Our target was a glutaredoxin-like protein from Pleosporales.

Target sequence: MFRATSRLLECQVTFFTRSTCGLCDTAKAVVQNVNKTRPLQYQEINVMEPGQEKWKEVYEFDTPVVHIDKASASETTTSSLKLMHRFKEEEVTKLMDEAERS

Starting antibody Fv, numbered sequentially along each chain: VH: QVQLQQSGPRLVRPSQTLSLTCAISGDSISSRTSEWSWIRQSPSRGLEWLGRTYLGGFWSNDYAVSVKSRITVNPDTSRNQFTLQLNSVTPEDTALYYCARHGFRGRSHGTAFDYWGQGTLVTVSS VL: QSALTQPASVSGSPGQSITISCTGTSSDIGYFDLVSWYQQHPDKAPKVLLYEVSKRPSGVSSRFSGSKSGNTASLTISGLQAEDQADYHCSSETTSGVDVFGGGTKLTVL

Co-folded model of the target and the binder:
């Protein structure tokens, strides 16, 4: 079977945020900058929105949180590779490399 | 309750290295919700942030442009403390030096220096 | 030279309101909302009054309020009291991920 295109090999990155979170804005900019040079599958979860109660229970007081999962992961979990609060672009890419190897 | 206790020499000769230590109680240096900074204060320049260490995915540093070539801030996880080393000091480095925590955790998701050490007046003189 | 400009001094009478400004570049203060304000009495370490422009930590009087418009942040102290006489410092996180402070403002209560 032929391997899929680069999109199917891109790490899944889930960004956990909330409204009125200044540090979330700076962390989102870091992830967006990584995506400019190293494509990733981005999704965003506002933990305060209806339907996100399980994530609110875990991360309400800890946003920003970013999860990094390998491209084939079916879901993101609390066991995913993660960065919290403040992190640099190189930390994101290093965890993307780690996720691709596992 | 978080407390920061500073130690180190108060007199340093020009061209030498200024070294200070900040011991932490009531929190962990390895806390992912806290960052650890050095800030100095002088009459001519006021408060001046020098740099920080923090544990993100890895231990990382950020340094003020003005001192970046001369500064190192290191965590010491075994002693629950962090240090400042400022190389090649001149009399312009004479200041009151503070360590400070930049905390995020709790109901106040703030980015502020919420706990400060007692301050160490360091004089750089021949 | 401080990256953020504050007035060197301000004064007011008990019961009045005063405002202290803090101005910098777009990259130093305008782009993110990460401005903090600190009160410092003589021979004491600074104490946080506000963070993220206008948020107040638990235990800080509601007489202290903050705002930002463009590249200028403001601290307002209402109902001025003698014990408000102190130095006031602003700080911001820049787009380069470092922190900068203002030059400080001495508030005198007359």
């Amino acid at each position: 079977m032929f391997r899929a295109t680069s999109r199917l090999l891109e790490c899944q990155v889930t960004f956990f945020t909330r409204s009125t979170c200044g540090l979330c804005d700076t962390a989102k900019a870091v992830v967006q900058n990584v995506n400019k040079t190293r494509p990733l599958q981005y999704q965003e979860i506002n933990v305060m929105e209806p339907g996100q109660e399980k994530w609110k229970e875990v991360y309400e007081f800890d946003t920003p949180v970013v999860h990094i999962d390998k491209a084939s992961a079916s879901e993101t979990t609390t066991s995913s590779l993660k960065l919290m609060h403040r992190f640099k672009e190189e930390e994101v890419t290093k965890l993307m490399d780690e996720a691709e190897r596992s | 309750q978080v407390q920061l206790q500073q130690s180190g020499p108060r007199l340093v000769r020009p061209s030498q290295t200024l070294s200070l230590t900040c011991a932490i109680s009531g929190d962990s240096i390895s806390s992912r919700t806290s960052e650890w900074s050095w800030i100095r204060q002088s009459p001519s320049r006021g408060l001046e942030w020098l740099g920080r260490t923090y544990l993100g995915g890895f231990w990382s540093n950020d340094y003020a442009v003005s001192v970046k070539s001369r500064i190192t801030v290191n965590p010491d996880t075994s002693r629950n403390q962090f240090t400042l080393q400022l190389n090649s000091v001149t009399p312009e480095d004479t200041a009151l030096y503070y360590c400070a925590r930049h905390g995020f955790r709790g109901r106040s998701h703030g980015t502020a220096f919420d706990y400060w050490g007692q301050g160490t007046l360091v004089t750089v003189s021949s | 030279q401080s990256a953020l400009t504050q007035p060197a001094s301000v004064s007011g009478s008990p019961g009045q309101s005063i405002t202290i400004s803090c101005t910098g570049t777009s990259s130093d203060i305008g782009y993110f909302d990460l401005v903090s304000w600190y009160q410092q009495h003589p021979d004491k370490a600074p104490k946080v009054l506000l963070y993220e422009v206008s948020k107040r930590p638990s235990g800080v009087s509601s007489r202290f309020s903050g705002s930002k418009s463009g590249n200028t942040a403001s601290l307002t102290i209402s109902g001025l009291q003698a014990e408000d006489q102190a130095d006031y410092h602003c700080s911001s996180e820049t787009t380069s991920g470092v922190d900068v402070f203002g030059g400080g403002t001495k508030l005198t209560v007359l």

Every structure and binding outcome here was computed rather than measured.

## Round 1: Gly56Asn

We began in CDR-H2 with heavy-chain Gly56Asn, where glycine only grazed target Leu83, Arg86 and Glu91. For this variant, predicted target affinity was higher than at the start, making it the running best. Asparagine hydrogen-bonded to target Glu91 and the backbones of Met84 and Arg86, while heavy-chain Phe58 settled against target Leu83 and Leu95. These gains probably outweighed two neighboring backbone bonds lost to Glu91.

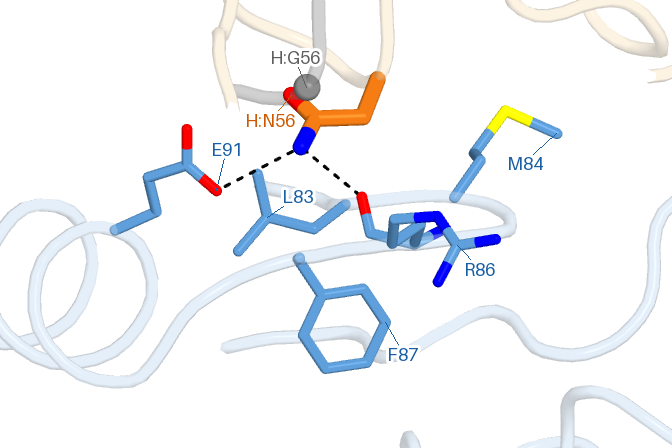
Heavy-chain Gly56Asn near target Met84, Arg86 and Glu91, with the old residue gray, the new orange and the target blue. The close-ups each come from a single predicted structure, whose polar contacts are dashed; the discussion ignores those that don't recur across predictions.

## Round 2: Tyr54Leu, Phe58Leu, His109Ser

Next came heavy-chain Tyr54Leu, Phe58Leu and His109Ser. Tyr54 had rested on target Arg86, and Phe58 on Leu83, Glu91, Lys94 and Leu95; His109 had no stable partner. The mutations were predicted to spare affinity, and the running best stayed. Leu58 retained target Glu91 and Lys94, while Leu54 and Ser109 made no lasting contact. Apparently neither aromatic ring in CDR-H2 was essential here.

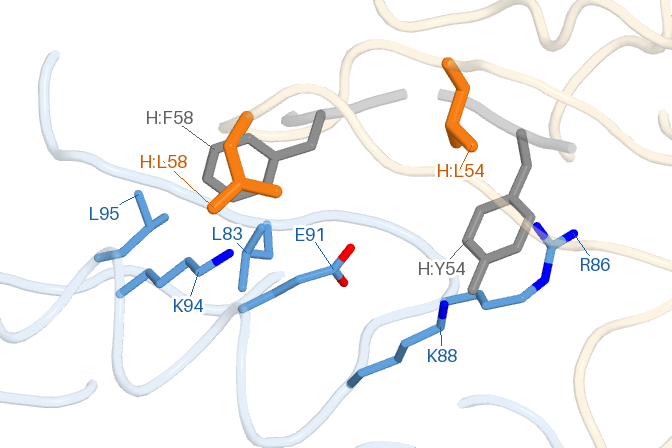
Heavy-chain Tyr54Leu and Phe58Leu near target Arg86, Glu91 and Lys94.

## Round 3: Tyr54Gln, Phe58Arg, Phe32Val

Heavy-chain Tyr54Gln and Phe58Arg replaced those same rings, while light-chain Phe32Val replaced one lying against target Asp25 and Thr26. In this variant, modeled recognition of the target was poorer. The pose shifted, Gln54 bonded to target Arg86's backbone, Arg58 paired with target Glu98, and Val32 lost touch. The polar contacts probably could not repay the lost packing, though we could blame no single mutation.

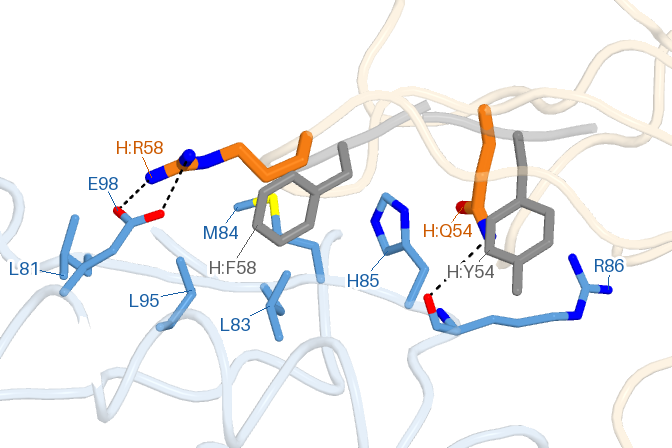
Heavy-chain Tyr54Gln and Phe58Arg near target Arg86, Leu95 and Glu98.

## Round 4: Gly97Trp

Light-chain Gly97Trp changed a CDR-L3 glycine that brushed target Arg86. It was expected to weaken binding greatly. No reliable pose emerged, so we could only suspect that tryptophan was too bulky for these surroundings.

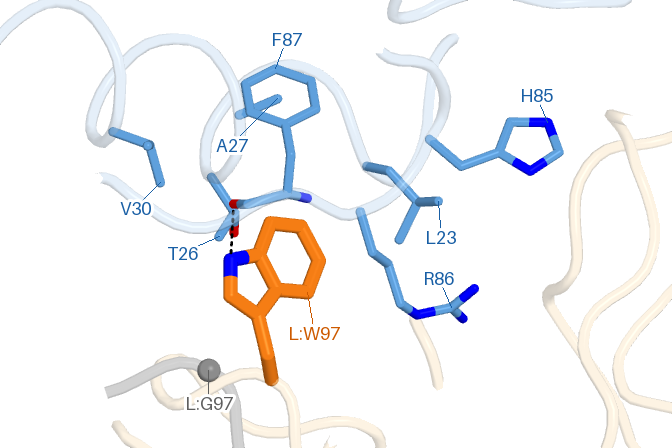
Light-chain Gly97Trp with target Thr26, Val30 and Arg86.

## Round 5: Glu93Tyr

Light-chain Glu93Tyr replaced a CDR-L3 glutamate that formed a salt bridge with target Arg86. Predicted affinity was higher than for the running best, and we carried the mutation forward. Tyrosine lay against Arg86, while heavy-chain Tyr54 left that arginine to hydrogen-bond with target Glu91. Aromatic rings suit arginine's flat, charged end, which may explain the gain.

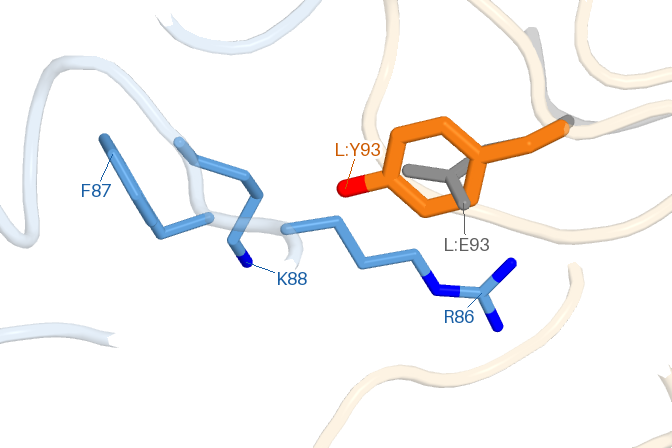
Light-chain Glu93Tyr near target Arg86, with the old binder overlaid on the new pose.

## Round 6: Asn61Trp

Heavy-chain Asn61Trp altered a CDR-H2 residue in glancing contact with target Lys88. The mutation compromised predicted affinity. Tryptophan's backbone bonded to Lys88, but heavy-chain Asn56 lost its packing against target Met84. The large ring seemingly added bulk without finding a partner.

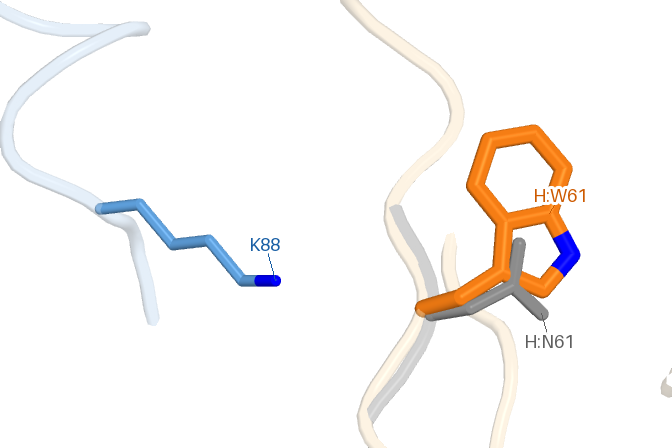
Heavy-chain Asn61Trp near target Lys88, with the old binder overlaid on the new pose.

## Round 7: Tyr54Trp

Heavy-chain Tyr54Trp replaced the tyrosine now bonded to target Glu91. In this variant, computed recognition was poorer. Tryptophan reached target Lys88 and the Arg86 backbone, but heavy-chain His102 lost hold of Arg86, and heavy-chain Asn56 stopped packing against target Met84. The larger ring may have disturbed its neighbors.

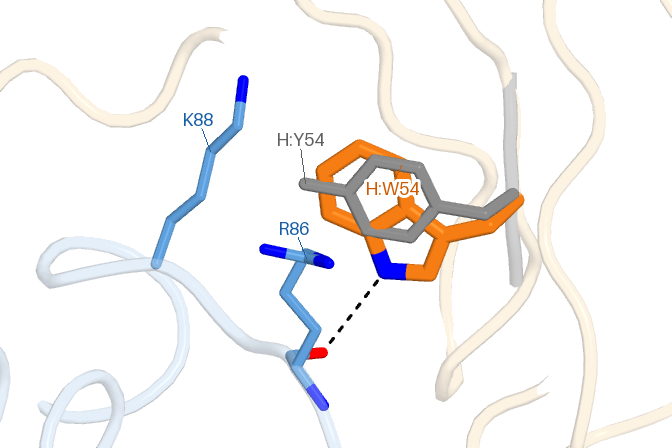
Heavy-chain Tyr54Trp near target Arg86 and Lys88, with the old binder overlaid on the new pose.

## Round 8: Asn56Gly

Heavy-chain Asn56Gly exchanged the asparagine that touched target Leu83 and Met84 and bonded to the Met84 and Arg86 backbones. It was expected to weaken binding. The pose moved, and glycine merely skimmed the target. Together with round 1, this suggested that asparagine anchored the loop.

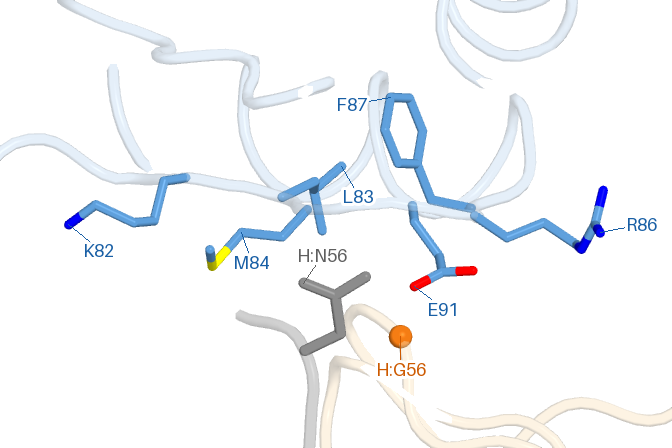
Heavy-chain Asn56Gly near target Leu83, Met84 and Arg86.

## Round 9: Phe58Asn, Ser60Val, Phe104Trp

This round combined heavy-chain Phe58Asn, Ser60Val and Phe104Trp. Phe58 had covered target Glu91, Lys94 and Leu95, Ser60 had bonded to Glu91, and Phe104 in CDR-H3 had touched target Leu23, His85 and Arg86. Predicted affinity versus the running best was far lower. Without a trustworthy pose, we could not separate lost contacts from possible crowding.

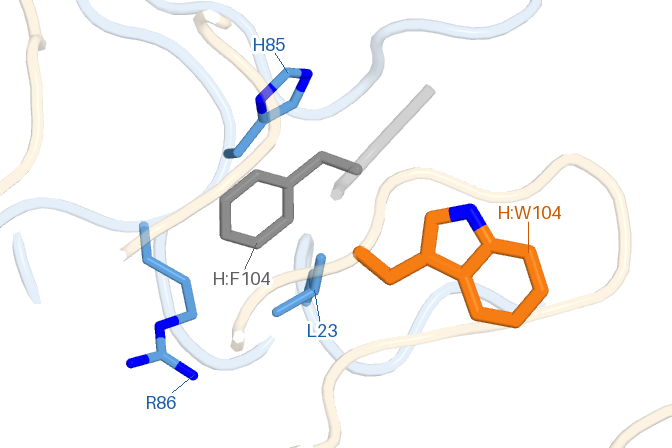
Heavy-chain Phe104Trp with target Leu23, His85 and Arg86.

## Round 10: Arg105Asn

Heavy-chain Arg105Asn replaced a CDR-H3 arginine salt-bridged to target Asp62. The mutation spared predicted affinity, and we kept the running best. Asparagine found no steady partner, while heavy-chain Arg107 gained contact with target Phe61. Perhaps that compensated, or perhaps the bridge contributed little.

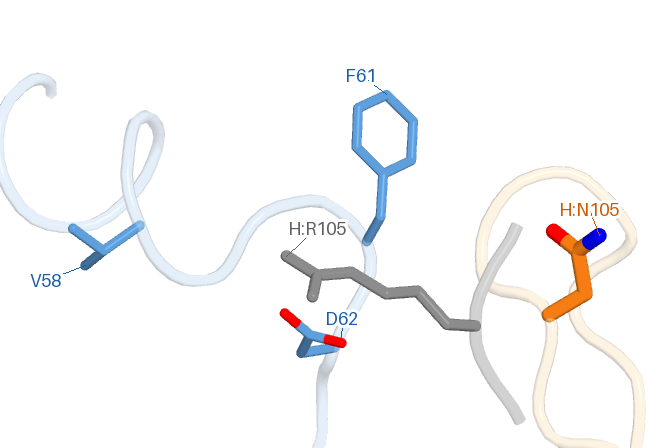
Heavy-chain Arg105Asn near target Phe61 and Asp62.

## Round 11: Glu35Asp, Ser60His, Gly110Ala

Then came heavy-chain Glu35Asp, Ser60His and Gly110Ala, one in each CDR. Glu35 had paired with target Arg86, Ser60 had bonded to target Glu91, and Gly110 had grazed target Leu23. Modeled recognition was much poorer, with no dependable pose to explain why. The shorter acid might have missed Arg86, or either larger residue might have crowded the interface.

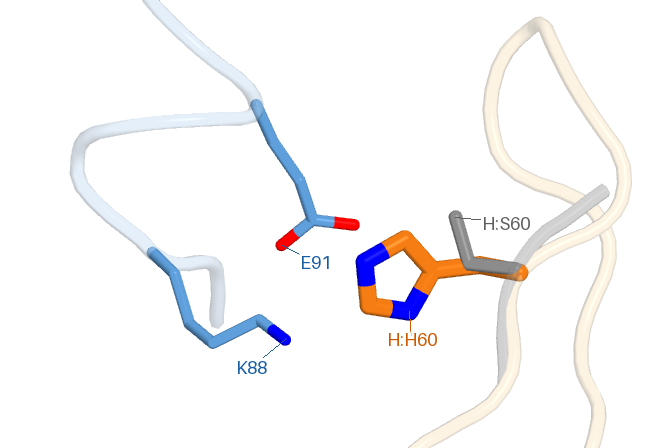
Heavy-chain Ser60His near target Lys88 and Glu91, with the variant overlaid on the earlier pose.

## Round 12: Tyr93Arg

Light-chain Tyr93Arg replaced the ring resting on target Arg86. It was expected to weaken binding sharply. The complex could not be placed confidently, but repulsion between the arginines seemed plausible, since both glutamate and tyrosine had been accommodated here.

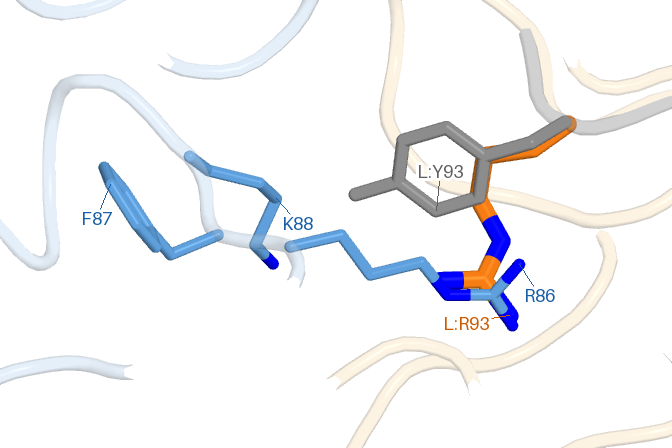
Light-chain Tyr93Arg near target Arg86, with the variant overlaid on the earlier pose.

## Round 13: Gly57Ala, His102Phe, Gly97Phe

Heavy-chain Gly57Ala and His102Phe came with light-chain Gly97Phe. Gly57 had brushed target Lys82 and Leu83, His102 had packed and hydrogen-bonded with target Arg86, and Gly97 had skimmed target Lys88. The mutations boosted predicted affinity, and all three joined the running best. Ala57 met target Leu95, Phe102 lay against target Arg86, and Phe97 reached target Val30 and Lys88. Added nonpolar packing probably helped, though no mutation was tested alone. Phenylalanine may have fitted where tryptophan had not because it was smaller, or because its surroundings had changed.

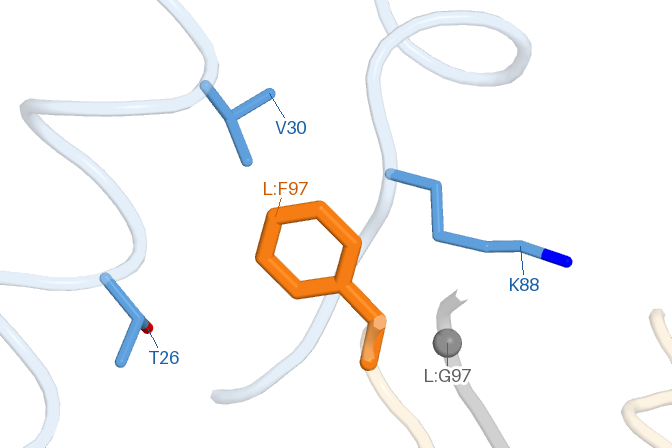
Light-chain Gly97Phe near target Thr26, Val30 and Lys88.

## Round 14: Leu34Tyr

Light-chain Leu34Tyr changed a CDR-L1 leucine nestled against target Gly22 and Leu23. Computed affinity versus the running best was lower. Tyrosine touched target Leu23, Thr26 and Arg86, but light-chain Glu52 and Lys55 lost their bonds to the target backbone at Gly22 and Thr20. The longer side chain probably pushed that edge apart.

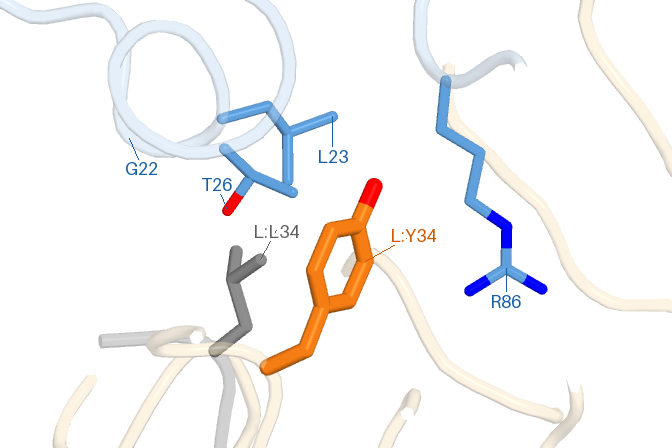
Light-chain Leu34Tyr near target Gly22, Leu23, Thr26 and Arg86.

## Round 15: Tyr54Lys

Heavy-chain Tyr54Lys replaced the tyrosine that both leaned on and bonded to target Glu91. The mutation was predicted to spare affinity, leaving the running best in place. Lysine bonded to target Arg86's backbone instead, apparently a fair exchange.

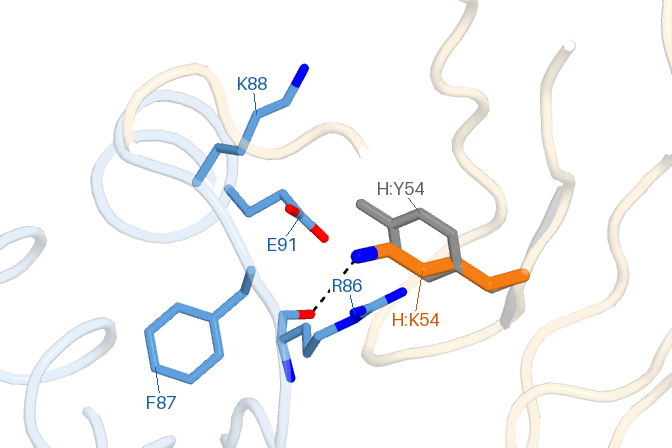
Heavy-chain Tyr54Lys near target Arg86 and Glu91.

## What the predictions favored

The overall best came from round 13, with far better predicted binding than the start. It carried heavy-chain Gly56Asn, Gly57Ala and His102Phe, and light-chain Glu93Tyr and Gly97Phe.

Final sequence: VH: QVQLQQSGPRLVRPSQTLSLTCAISGDSISSRTSEWSWIRQSPSRGLEWLGRTYLNAFWSNDYAVSVKSRITVNPDTSRNQFTLQLNSVTPEDTALYYCARFGFRGRSHGTAFDYWGQGTLVTVSS VL: QSALTQPASVSGSPGQSITISCTGTSSDIGYFDLVSWYQQHPDKAPKVLLYEVSKRPSGVSSRFSGSKSGNTASLTISGLQAEDQADYHCSSYTTSFVDVFGGGTKLTVL

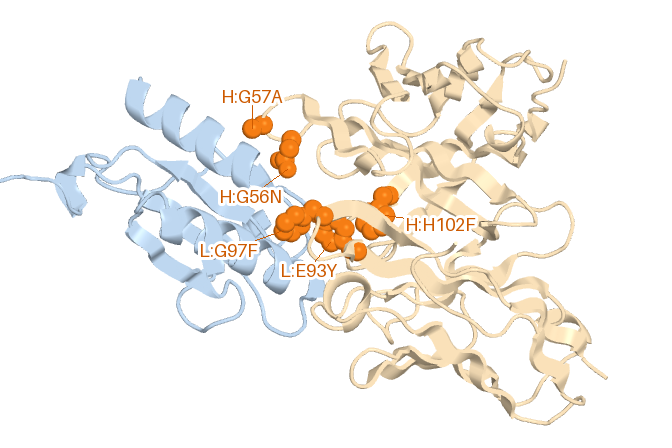
The final complex, with the target pale blue, the binder pale orange and the changed side chains as orange spheres.

So what did this target want? The predictions favored surrounding its Arg86 with aromatic rings (light-chain Tyr93, heavy-chain Phe102 and Phe104) and acids (heavy-chain Glu35, light-chain Asp99). They also favored a compact polar residue, heavy-chain Asn56, bonding to the target backbone. Asn56 and Tyr93 had the clearest individual support.

Around that center, the best model used nonpolar packing: heavy-chain Ala57 and Phe58 against the target helix bearing Leu95, and light-chain Phe32, Leu34 and Phe97 along the target helix spanning Gly22 to Val30. Heavy-chain positions 54 and 105 allowed some freedom.

The predictions argued against arginine at light-chain 93, glycine at heavy-chain 56, and replacing several packing rings with polar or small residues at once. They also disfavored extra bulk in the form of tyrosine at light-chain 34, or tryptophan at heavy-chain 54, heavy-chain 61 or light-chain 97.